Editing an antibody against UPF0147 protein PF0239

An arginine stood out at the chosen site on the target, UPF0147 protein PF0239 from Pyrococcus furiosus: it formed salt bridges with both chains of the starting antibody Fv. Every structure and outcome described here came from a model's prediction, not from an experiment.

Target sequence: MIVEVVVMTNIEERINQIIQVLREQVVQDTAVPRNIRRAAEQAIEALQNKEKEPAVRAADAIAILEEISEDPNMPLHTRTIIWEVLGALEQIK

Starting design: VH: EVQLVQSGAEVKKPGESLKISCKGSGYSFTEYLIGWVRQMPGKGLEWMGIISLINSRTRYSPSFQGQVTISADKSITTAYLQWSSLKASDTAMYYCAREDYLGVFDYWGQGTLVTVSS VL: DIVMTQTPLSSPVTLGQPASISCRSSQSLLSFNGYNLLSWLQQRPGQPPRLLIYDASNRASGVPDRFSGSGAGTDFTLKISRVEAEDVGVYYCMQLKNFVDTFGGGTKVEIK

In silico complex, binder last:
């Protein structure tokens, strides 16, 4: 019980941190094109789907973010954020 | 029920300052953005700018950059539009609108009529 | 800035007859991932604007099905299949592609 709660809290805490980064630094960034902000919101929704295992949620979010990762209109600072988020998501197994 | 309630009509003289408000309720205020739109008498709609309620960052239309200030106080779920020195040409209806998760303006305030006359 | 051109400026329509409003943009509104970033707004007399259509063709919640949007890229159309008295007002297209949003000049729908 206690060990399981700590492990689940760590994984969910990491997911919540990724959600916060996406929300604050992409969705709410007025300098980011709306199609990219929309993709970040969709990734957040995938990560919040508690009916799926964390690894499945992460894989779904990766697929969404990779789709827009080649958009030439993505600002450089946003591209760095997306790369870091993709790296963090790949650690969730 | 999402609501955006704006402050009441204003009658001002040129050179006076003004701050009008847009209070959001019925949703998580900081998860959306608030934009401002001008409509001069008998004219169409003009986008003025937008503010993020999480980080208070703004973006203005070039036509309004330096002409107005957009701000927010998230503790009372309110966005503001402010002039330091009104002109007669500022006479218009001003709307606030919420930008949703799709990036579209889904809910609009009732409008604030600002009349600037000598 | 993306220039939005609406036609006609005024559309007097007999009750129960269709209305069609055109909106043309100076640049494609198609995003990298396939969205047409175009909304239609309705402004009834004395009222604030109201969202009707987003992404060129998706009806917003609570909007009657007599309203439909179509088009892609630079050419967009709003249709009202059977105009009712409550449909009187000004209709605007609005582009959301760039971070400086712009509106069409508006089309007034009125009963003749």
């Amino acid at each position: 019980m206690i060990v399981e709660v700590v492990v689940m809290t760590n994984i969910e805490e990491r997911i919540n941190q990724i959600i916060q980064v996406l929300r604050e630094q992409v969705v709410q960034d007025t300098a980011v094109p709306r199609n990219i902000r929309r993709a970040a919101e969709q990734a957040i929704e995938a990560l919040q789907n508690k009916e799926k295992e964390p690894a499945v949620r992460a894989a779904d979010a990766i697929a969404i973010l990779e789709e827009i990762s080649e958009d030439p209109n993505m600002p450089l600072h946003t591209r760095t954020i997306i790369w870091e988020v993709l790296g963090a998501l790949e650690q969730i197994k | 029920e999402v609501q955006l309630v704006q402050s009441g009509a204003e009658v001002k003289k040129p050179g006076e300052s003004l701050k009008i408000s847009c209070k959001g309720s019925g949703y998580s205020f900081t998860e959306y953005l608030i934009g401002w739109v001008r409509q001069m008498p008998g004219k169409g709609l003009e986008w003025m700018g937008i503010i993020s309620l999480i980080n208070s960052r703004t973006r203005y239309s070039p036509s309004f950059q330096g002409q107005v200030t957009i701000s927010a106080d998230k503790s009372i779920t309110t966005a503001y539009l402010q002039w330091s020195s009104l002109k007669a040409s500022d006479t218009a209806m001003y709307y606030c609108a919420r930008e949703d998760y799709l990036g579209v303006f889904d809910y609009w305030g009732q409008g604030t009529l600002v009349t600037v006359s000598s | 800035d993306i220039v939005m051109t609406q036609t006609p400026l005024s559309s007097p329509v007999t009750l129960g007859q269709p209305a069609s409003i055109s909106c043309r943009s100076s640049q494609s509104l198609l995003s990298f991932n396939g969205y047409n970033l175009l909304s239609w707004l309705q402004q009834r007399p004395g009222q604030p604007p109201r969202l009707l259509i987003y992404d060129a063709s998706n009806r917003a919640s609570g909007v009657p099905d007599r309203f439909s949007g179509s088009g892609a890229g630079t050419d967009f159309t709003l249709k009202i299949s059977r105009v009712e008295a409550e449909d009187v007002g000004v209709y605007y297209c609005m582009q959301l592609k760039n971070f400086v949003d712009t509106f069409g000049g508006g089309t007034k729908v009125e009963i003749k």

H: and L: mark the antibody's heavy and light chains, and target residues have no prefix. Numbering is sequential along each chain and follows no antibody scheme. The arginine, R34, paired with H:E99 and L:D101. Each trial edited the best design so far, called the parent sequence.

Trial 1. H:E31D + L:S31A shortened a CDR-H1 glutamate that grazed R23 and Q28, and removed the hydroxyl from a CDR-L1 serine resting against N35. Predicted recognition of the target was poorer than in the parent sequence, which was kept. The variant could not be placed reliably, so its contacts offered no explanation.

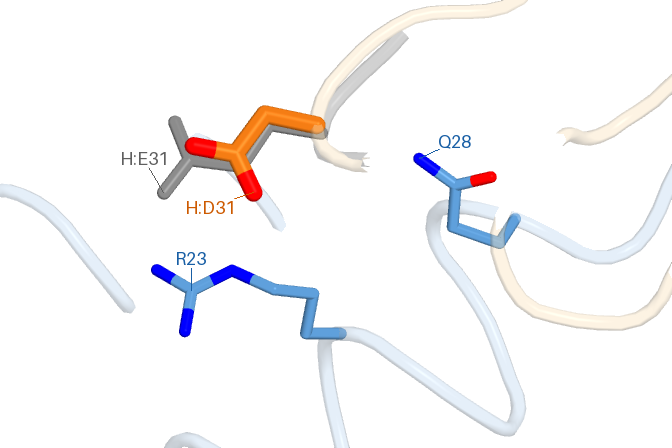
H:E31D near R23 and Q28, with the old side chain gray, the new one orange and target residues blue. Dashes in these pictures mark polar contacts in a single prediction; the text goes by what most predictions agree on, which may be fewer bonds.

Trial 2. H:E31Q + H:E99S neutralized the same peripheral glutamate and the CDR-H3 glutamate that paired with R34 and R37. The edits were expected to weaken the complex greatly and were dropped. No dependable binding arrangement emerged. Losing the negative charge facing the arginines was a likely cause, though that edit was not tested alone.

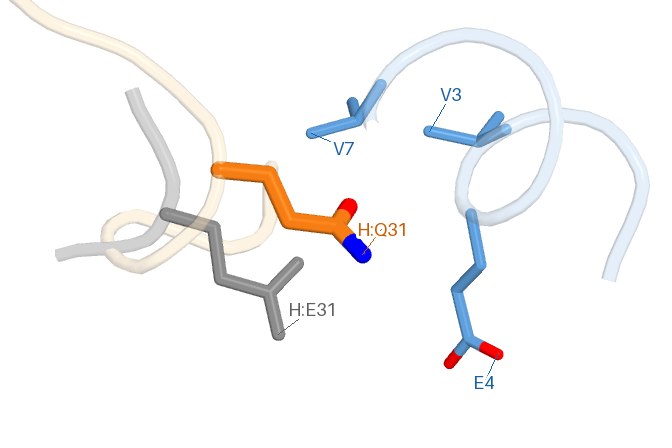
H:E31Q with target residues V3, E4 and V7, the parent superimposed on the variant's pose.

Trial 3. H:I54L + L:F32S changed a CDR-H2 isoleucine lying against R23, E24 and Q28, and a CDR-L1 phenylalanine covering E70, D71 and P72. The variant was predicted to bind far more weakly, so the parent sequence stayed. Its placement was uncertain, but serine probably could not replace the broad surface of an aromatic ring.

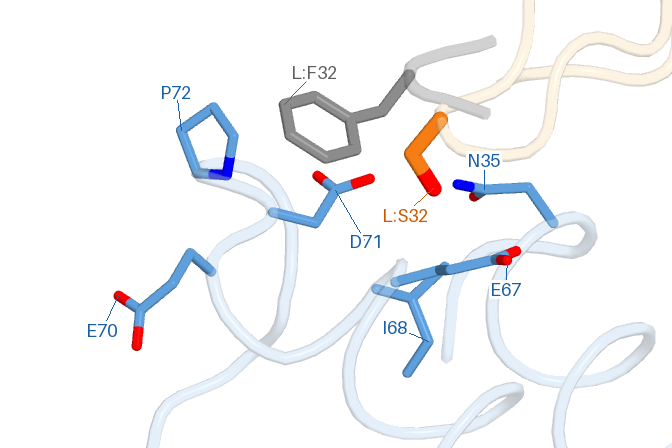
L:F32S beside N35, E67, I68, E70, D71 and P72.

Trial 4. H:L33M + H:L53P replaced a CDR-H1 leucine packed against Q28 and a CDR-H2 leucine that only brushed it. The prediction placed the variant far above the parent sequence, and both edits were carried forward. H:M33 reached T30 and R37 as well as Q28, while H:P53 made no persistent target contact. H:S52 and H:N55 gained hydrogen bonds to the Q28 backbone, replacing earlier bonds from H:T30 and H:S52 to that residue. Flexible methionine may have fitted the surface better, and proline may have stiffened the loop, but their contributions were not separated.

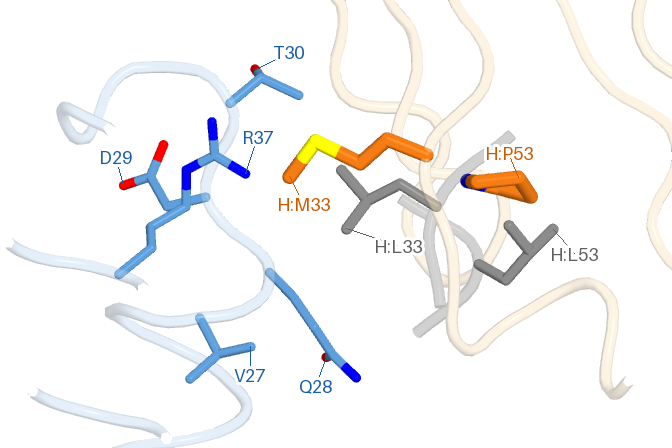
H:L33M + H:L53P with V27, Q28, D29, T30 and R37.

Trial 5. H:M33L + L:N98S restored leucine where methionine contacted Q28, T30 and R37, and shortened a CDR-L3 asparagine that skimmed R34 and N73. Modelled recognition was poorer than in the parent sequence, and neither edit was kept. Leucine only grazed methionine's partners, serine grazed R34, and the bonds from H:S52 and H:N55 to the Q28 backbone disappeared. This suggested that methionine's reach mattered, although the light-chain edit could have contributed.

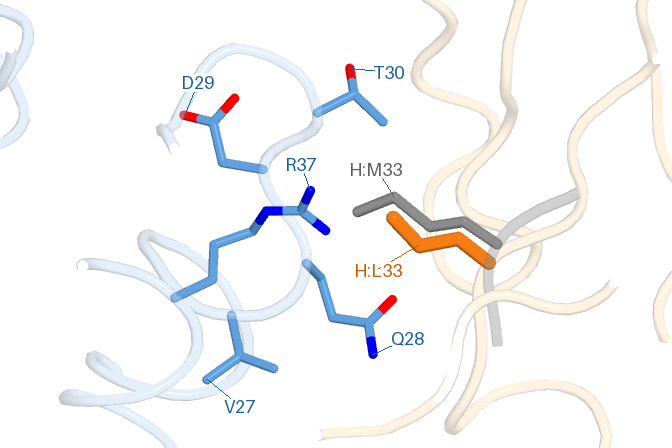
H:M33L among V27, Q28, D29, T30 and R37.

Trial 6. H:I54L + H:F105Y altered the isoleucine now resting on Q28 and added a hydroxyl to a CDR-H3 ring at the fringe of R34. The pair was expected to strengthen the complex and entered the parent sequence. H:L54 contacted both E24 and Q28, while H:Y105 still only brushed R34. The H:E31 backbone gained a hydrogen bond to Q28, and H:S52 switched from the Q28 backbone to its side chain. Leucine's different branching may have suited this helix, though either edit could have helped.

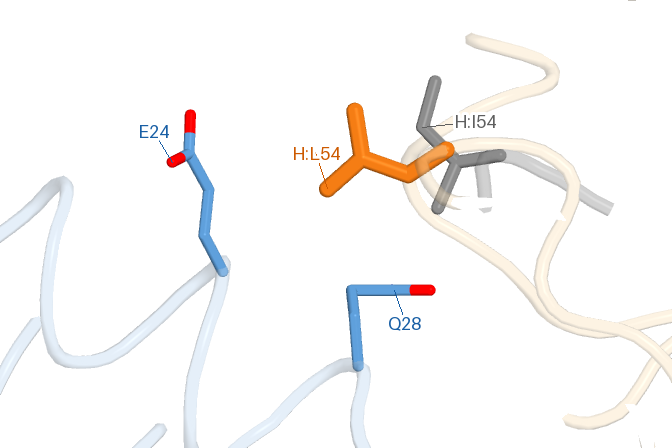
H:I54L beside E24 and Q28.

Trial 7. H:R57K + L:N33T changed a CDR-H2 arginine paired with D29, and a CDR-L1 asparagine that touched I68 and hydrogen-bonded to the backbone and side chain of N35. Predicted binding was far weaker than for the parent sequence, which was retained. Lysine preserved the salt bridge, but threonine lay against E67 and I68 without bonding to N35, and L:Y35 lost its bond to Q42. Removing the asparagine amide, which can both donate and accept hydrogen bonds, seemed the likelier cause.

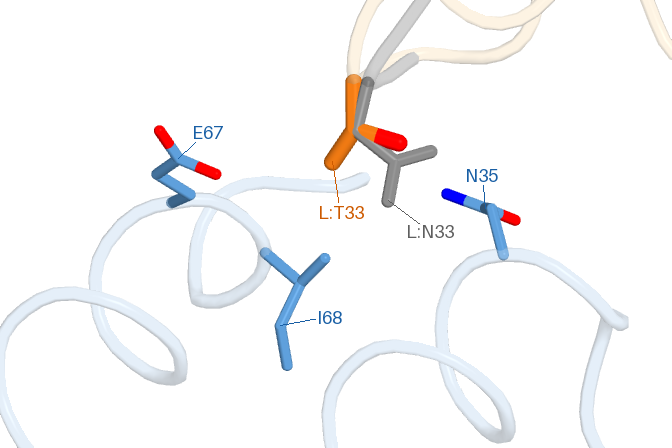
L:N33T with N35, E67 and I68.

Trial 8. H:L102Y + L:Y35N changed neighbours of R38. The CDR-H3 leucine packed against it and bonded to it through the backbone, while the CDR-L1 tyrosine flanked it and hydrogen-bonded to Q42. The computed ranking put the variant far below the parent sequence, and it was set aside. The antibody sat differently, with H:Y102 grazing T30 and R34 and L:N35 bonding to T30. Enlarging one neighbour while shrinking the other may have spoiled the fit around R38.

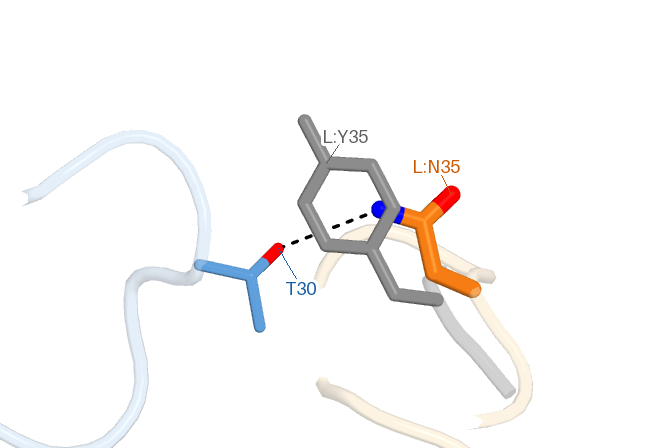
L:Y35N with T30, the parent superimposed on the variant's pose.

Trial 9. H:R59T + L:N33V replaced a CDR-H2 arginine that lay along T30 and A31 and bonded to the T30 backbone, together with the asparagine holding N35. Predicted recognition was far poorer, leaving the parent sequence in place. Threonine still hydrogen-bonded to T30, but valine contacted E67 and I68, and L:Y35 lost hold of R38 and Q42. As in trial 7, a beta-branched side chain appeared unable to do the amide's job, although the accompanying edit left room for doubt.

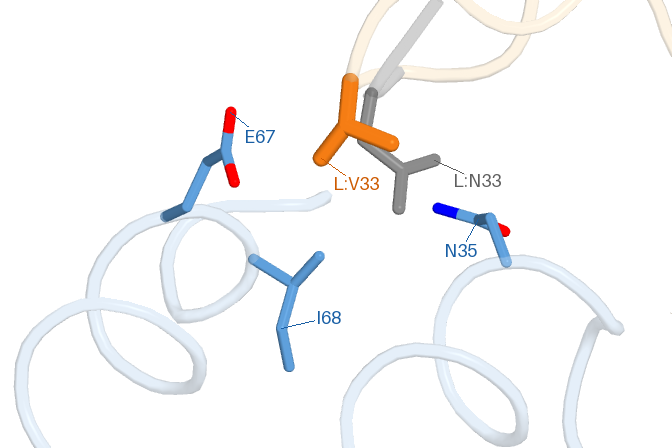
L:N33V near N35, E67 and I68.

Trial 10. H:N55L + H:Y105D changed the CDR-H2 asparagine bonded to the Q28 backbone and the tyrosine brushing R34. The edits were expected to weaken the complex greatly and were discarded. Leucine touched Q28 without a hydrogen bond, and aspartate found no lasting target partner. The lost bond may have mattered, as may the removal of a ring that could have supported CDR-H3.

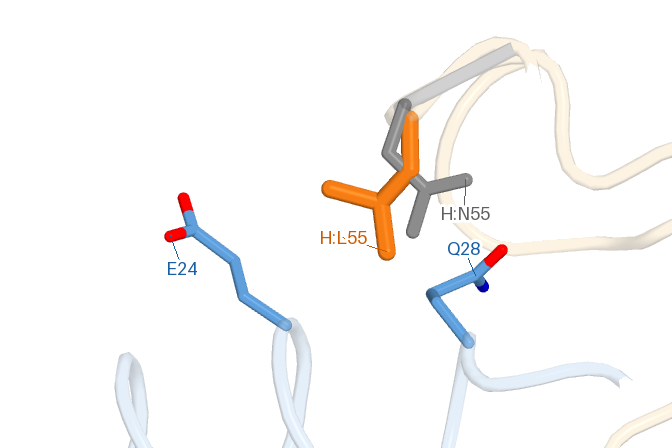
H:N55L beside E24 and Q28.

Trial 11. H:T30Y + H:S52T enlarged a CDR-H1 threonine in marginal contact with Q28 and the CDR-H2 serine hydrogen-bonded to it. The variant was predicted to bind far more weakly than the parent sequence and was not adopted. The antibody shifted, bringing H:T52 against N35 and leaving H:Y30 without a stable contact. The space around Q28 may have been too tight for this added bulk.

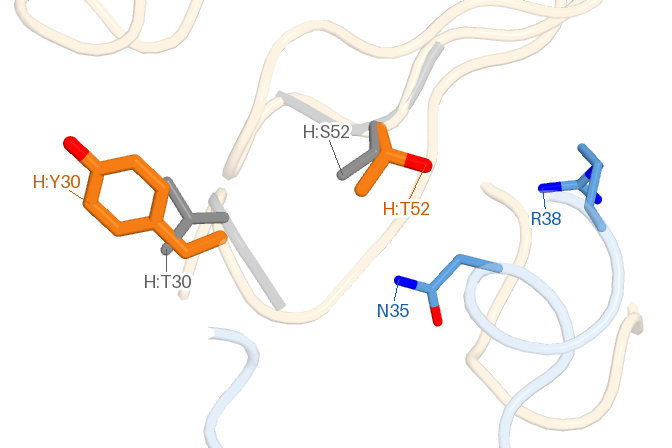
H:T30Y + H:S52T with N35 and R38, the parent superimposed on the variant's pose.

Trial 12. H:E99P + H:Y101V replaced the glutamate bridging R34 and R37 and a CDR-H3 tyrosine resting on E41. The prediction placed the variant far below the parent sequence, which was kept. Proline made no consistent target contact, and valine only skimmed R38, E41 and E45. Together with trial 2, this pointed to the lost salt bridges, although proline might also have distorted the loop.

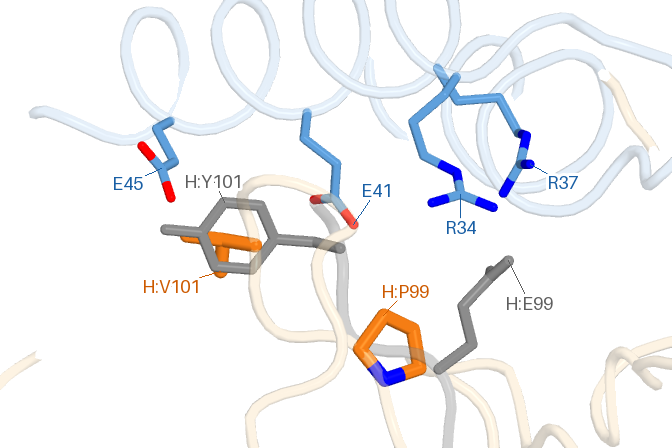
H:E99P + H:Y101V with R34, R37, E41 and E45.

Trial 13. H:E31Y + L:F32Y substituted tyrosine for the glutamate whose backbone bonded to Q28 and for the phenylalanine over E70, D71 and P72. Modelled recognition was poorer than in the parent sequence, so both edits were dropped. Those contacts survived, and H:Y31 added packing against R23, but L:N33 lost its packing against N35 and its bond to that residue's backbone. The new hydroxyl on L:Y32 may have nudged the loop, though the cause was not isolated.

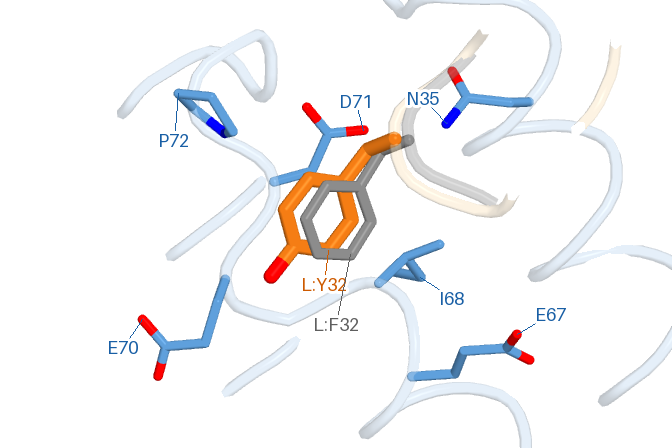
L:F32Y beside N35, E67, I68, E70, D71 and P72.

Trial 14. H:T58I + L:F99L changed a CDR-H2 threonine that grazed T30 and a CDR-L3 phenylalanine lying over A31, V32 and P33. The pair was expected to strengthen the complex and was carried forward. Both new residues kept the old contacts. Elsewhere, H:N55 gained a bond to the E24 backbone, H:S52 packed against Q28 and H:R57 against D29, while L:L96 lost its backbone bond to R34. The edited residues' own contacts did not explain the result, which may have reflected a small settling of the interface.

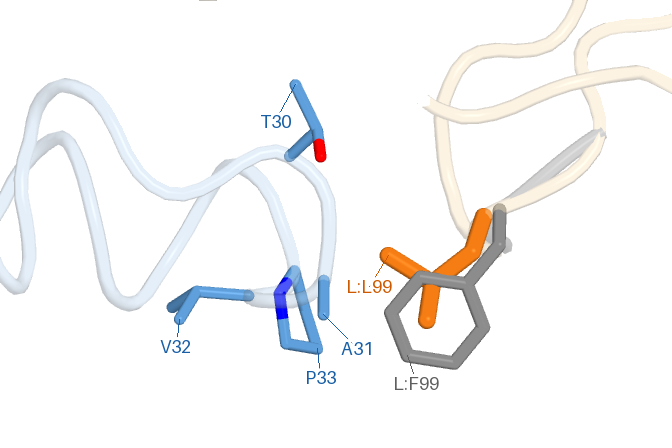
L:F99L with T30, A31, V32 and P33.

Trial 15. H:Y101K + L:S31A replaced the tyrosine against E41 and the serine against N35. The variant and the parent sequence were predicted to bind about equally, and the parent stayed. Lysine kept the packing and added a salt bridge to E41, while alanine still touched N35. The cost of taking charged groups out of water may have offset the new bridge, or the edits may have cancelled each other.

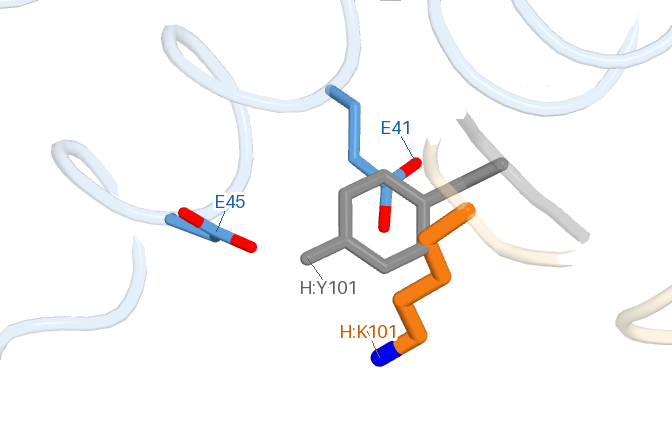
H:Y101K near E41 and E45.

The best design came from trial 14 and carried H:L33M + H:L53P + H:I54L + H:T58I + H:F105Y + L:F99L. It was predicted to bind far better than the starting design, with a confidently modelled interface.

Final design: VH: EVQLVQSGAEVKKPGESLKISCKGSGYSFTEYMIGWVRQMPGKGLEWMGIISPLNSRIRYSPSFQGQVTISADKSITTAYLQWSSLKASDTAMYYCAREDYLGVYDYWGQGTLVTVSS VL: DIVMTQTPLSSPVTLGQPASISCRSSQSLLSFNGYNLLSWLQQRPGQPPRLLIYDASNRASGVPDRFSGSGAGTDFTLKISRVEAEDVGVYYCMQLKNLVDTFGGGTKVEIK

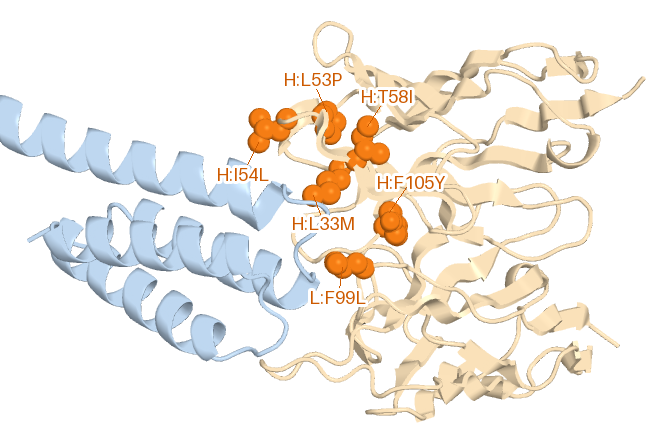
The whole final complex, with the target pale blue, the binder pale orange and side chains that differ from the start as orange spheres.

Overall, the predictions favored acidic partners for the target's arginines: H:E99 for R34 and R37, supported by the unedited L:D101 at R34 and L:D55 at R38. H:L102 and L:Y35 supplied nonpolar and aromatic packing around R38, and H:Y105 hydrogen-bonded to R34 in the final model.

From E24 to T30, they favored flexible or nonpolar packing from H:M33 and H:L54, small hydrogen-bonding side chains at H:S52 and H:N55, and a positive charge facing D29. On the light chain, they favored the amide of L:N33 at N35, the unsubstituted ring of L:F32 over E70 to P72, and nonpolar L:L99 over A31 to P33.

Because edits came in pairs, these preferences remained inferences. The predictions argued against neutralizing H:E99, replacing L:N33 with a beta-branched residue, crowding Q28 at H:T30 and H:S52, or reshaping the neighbours of R38.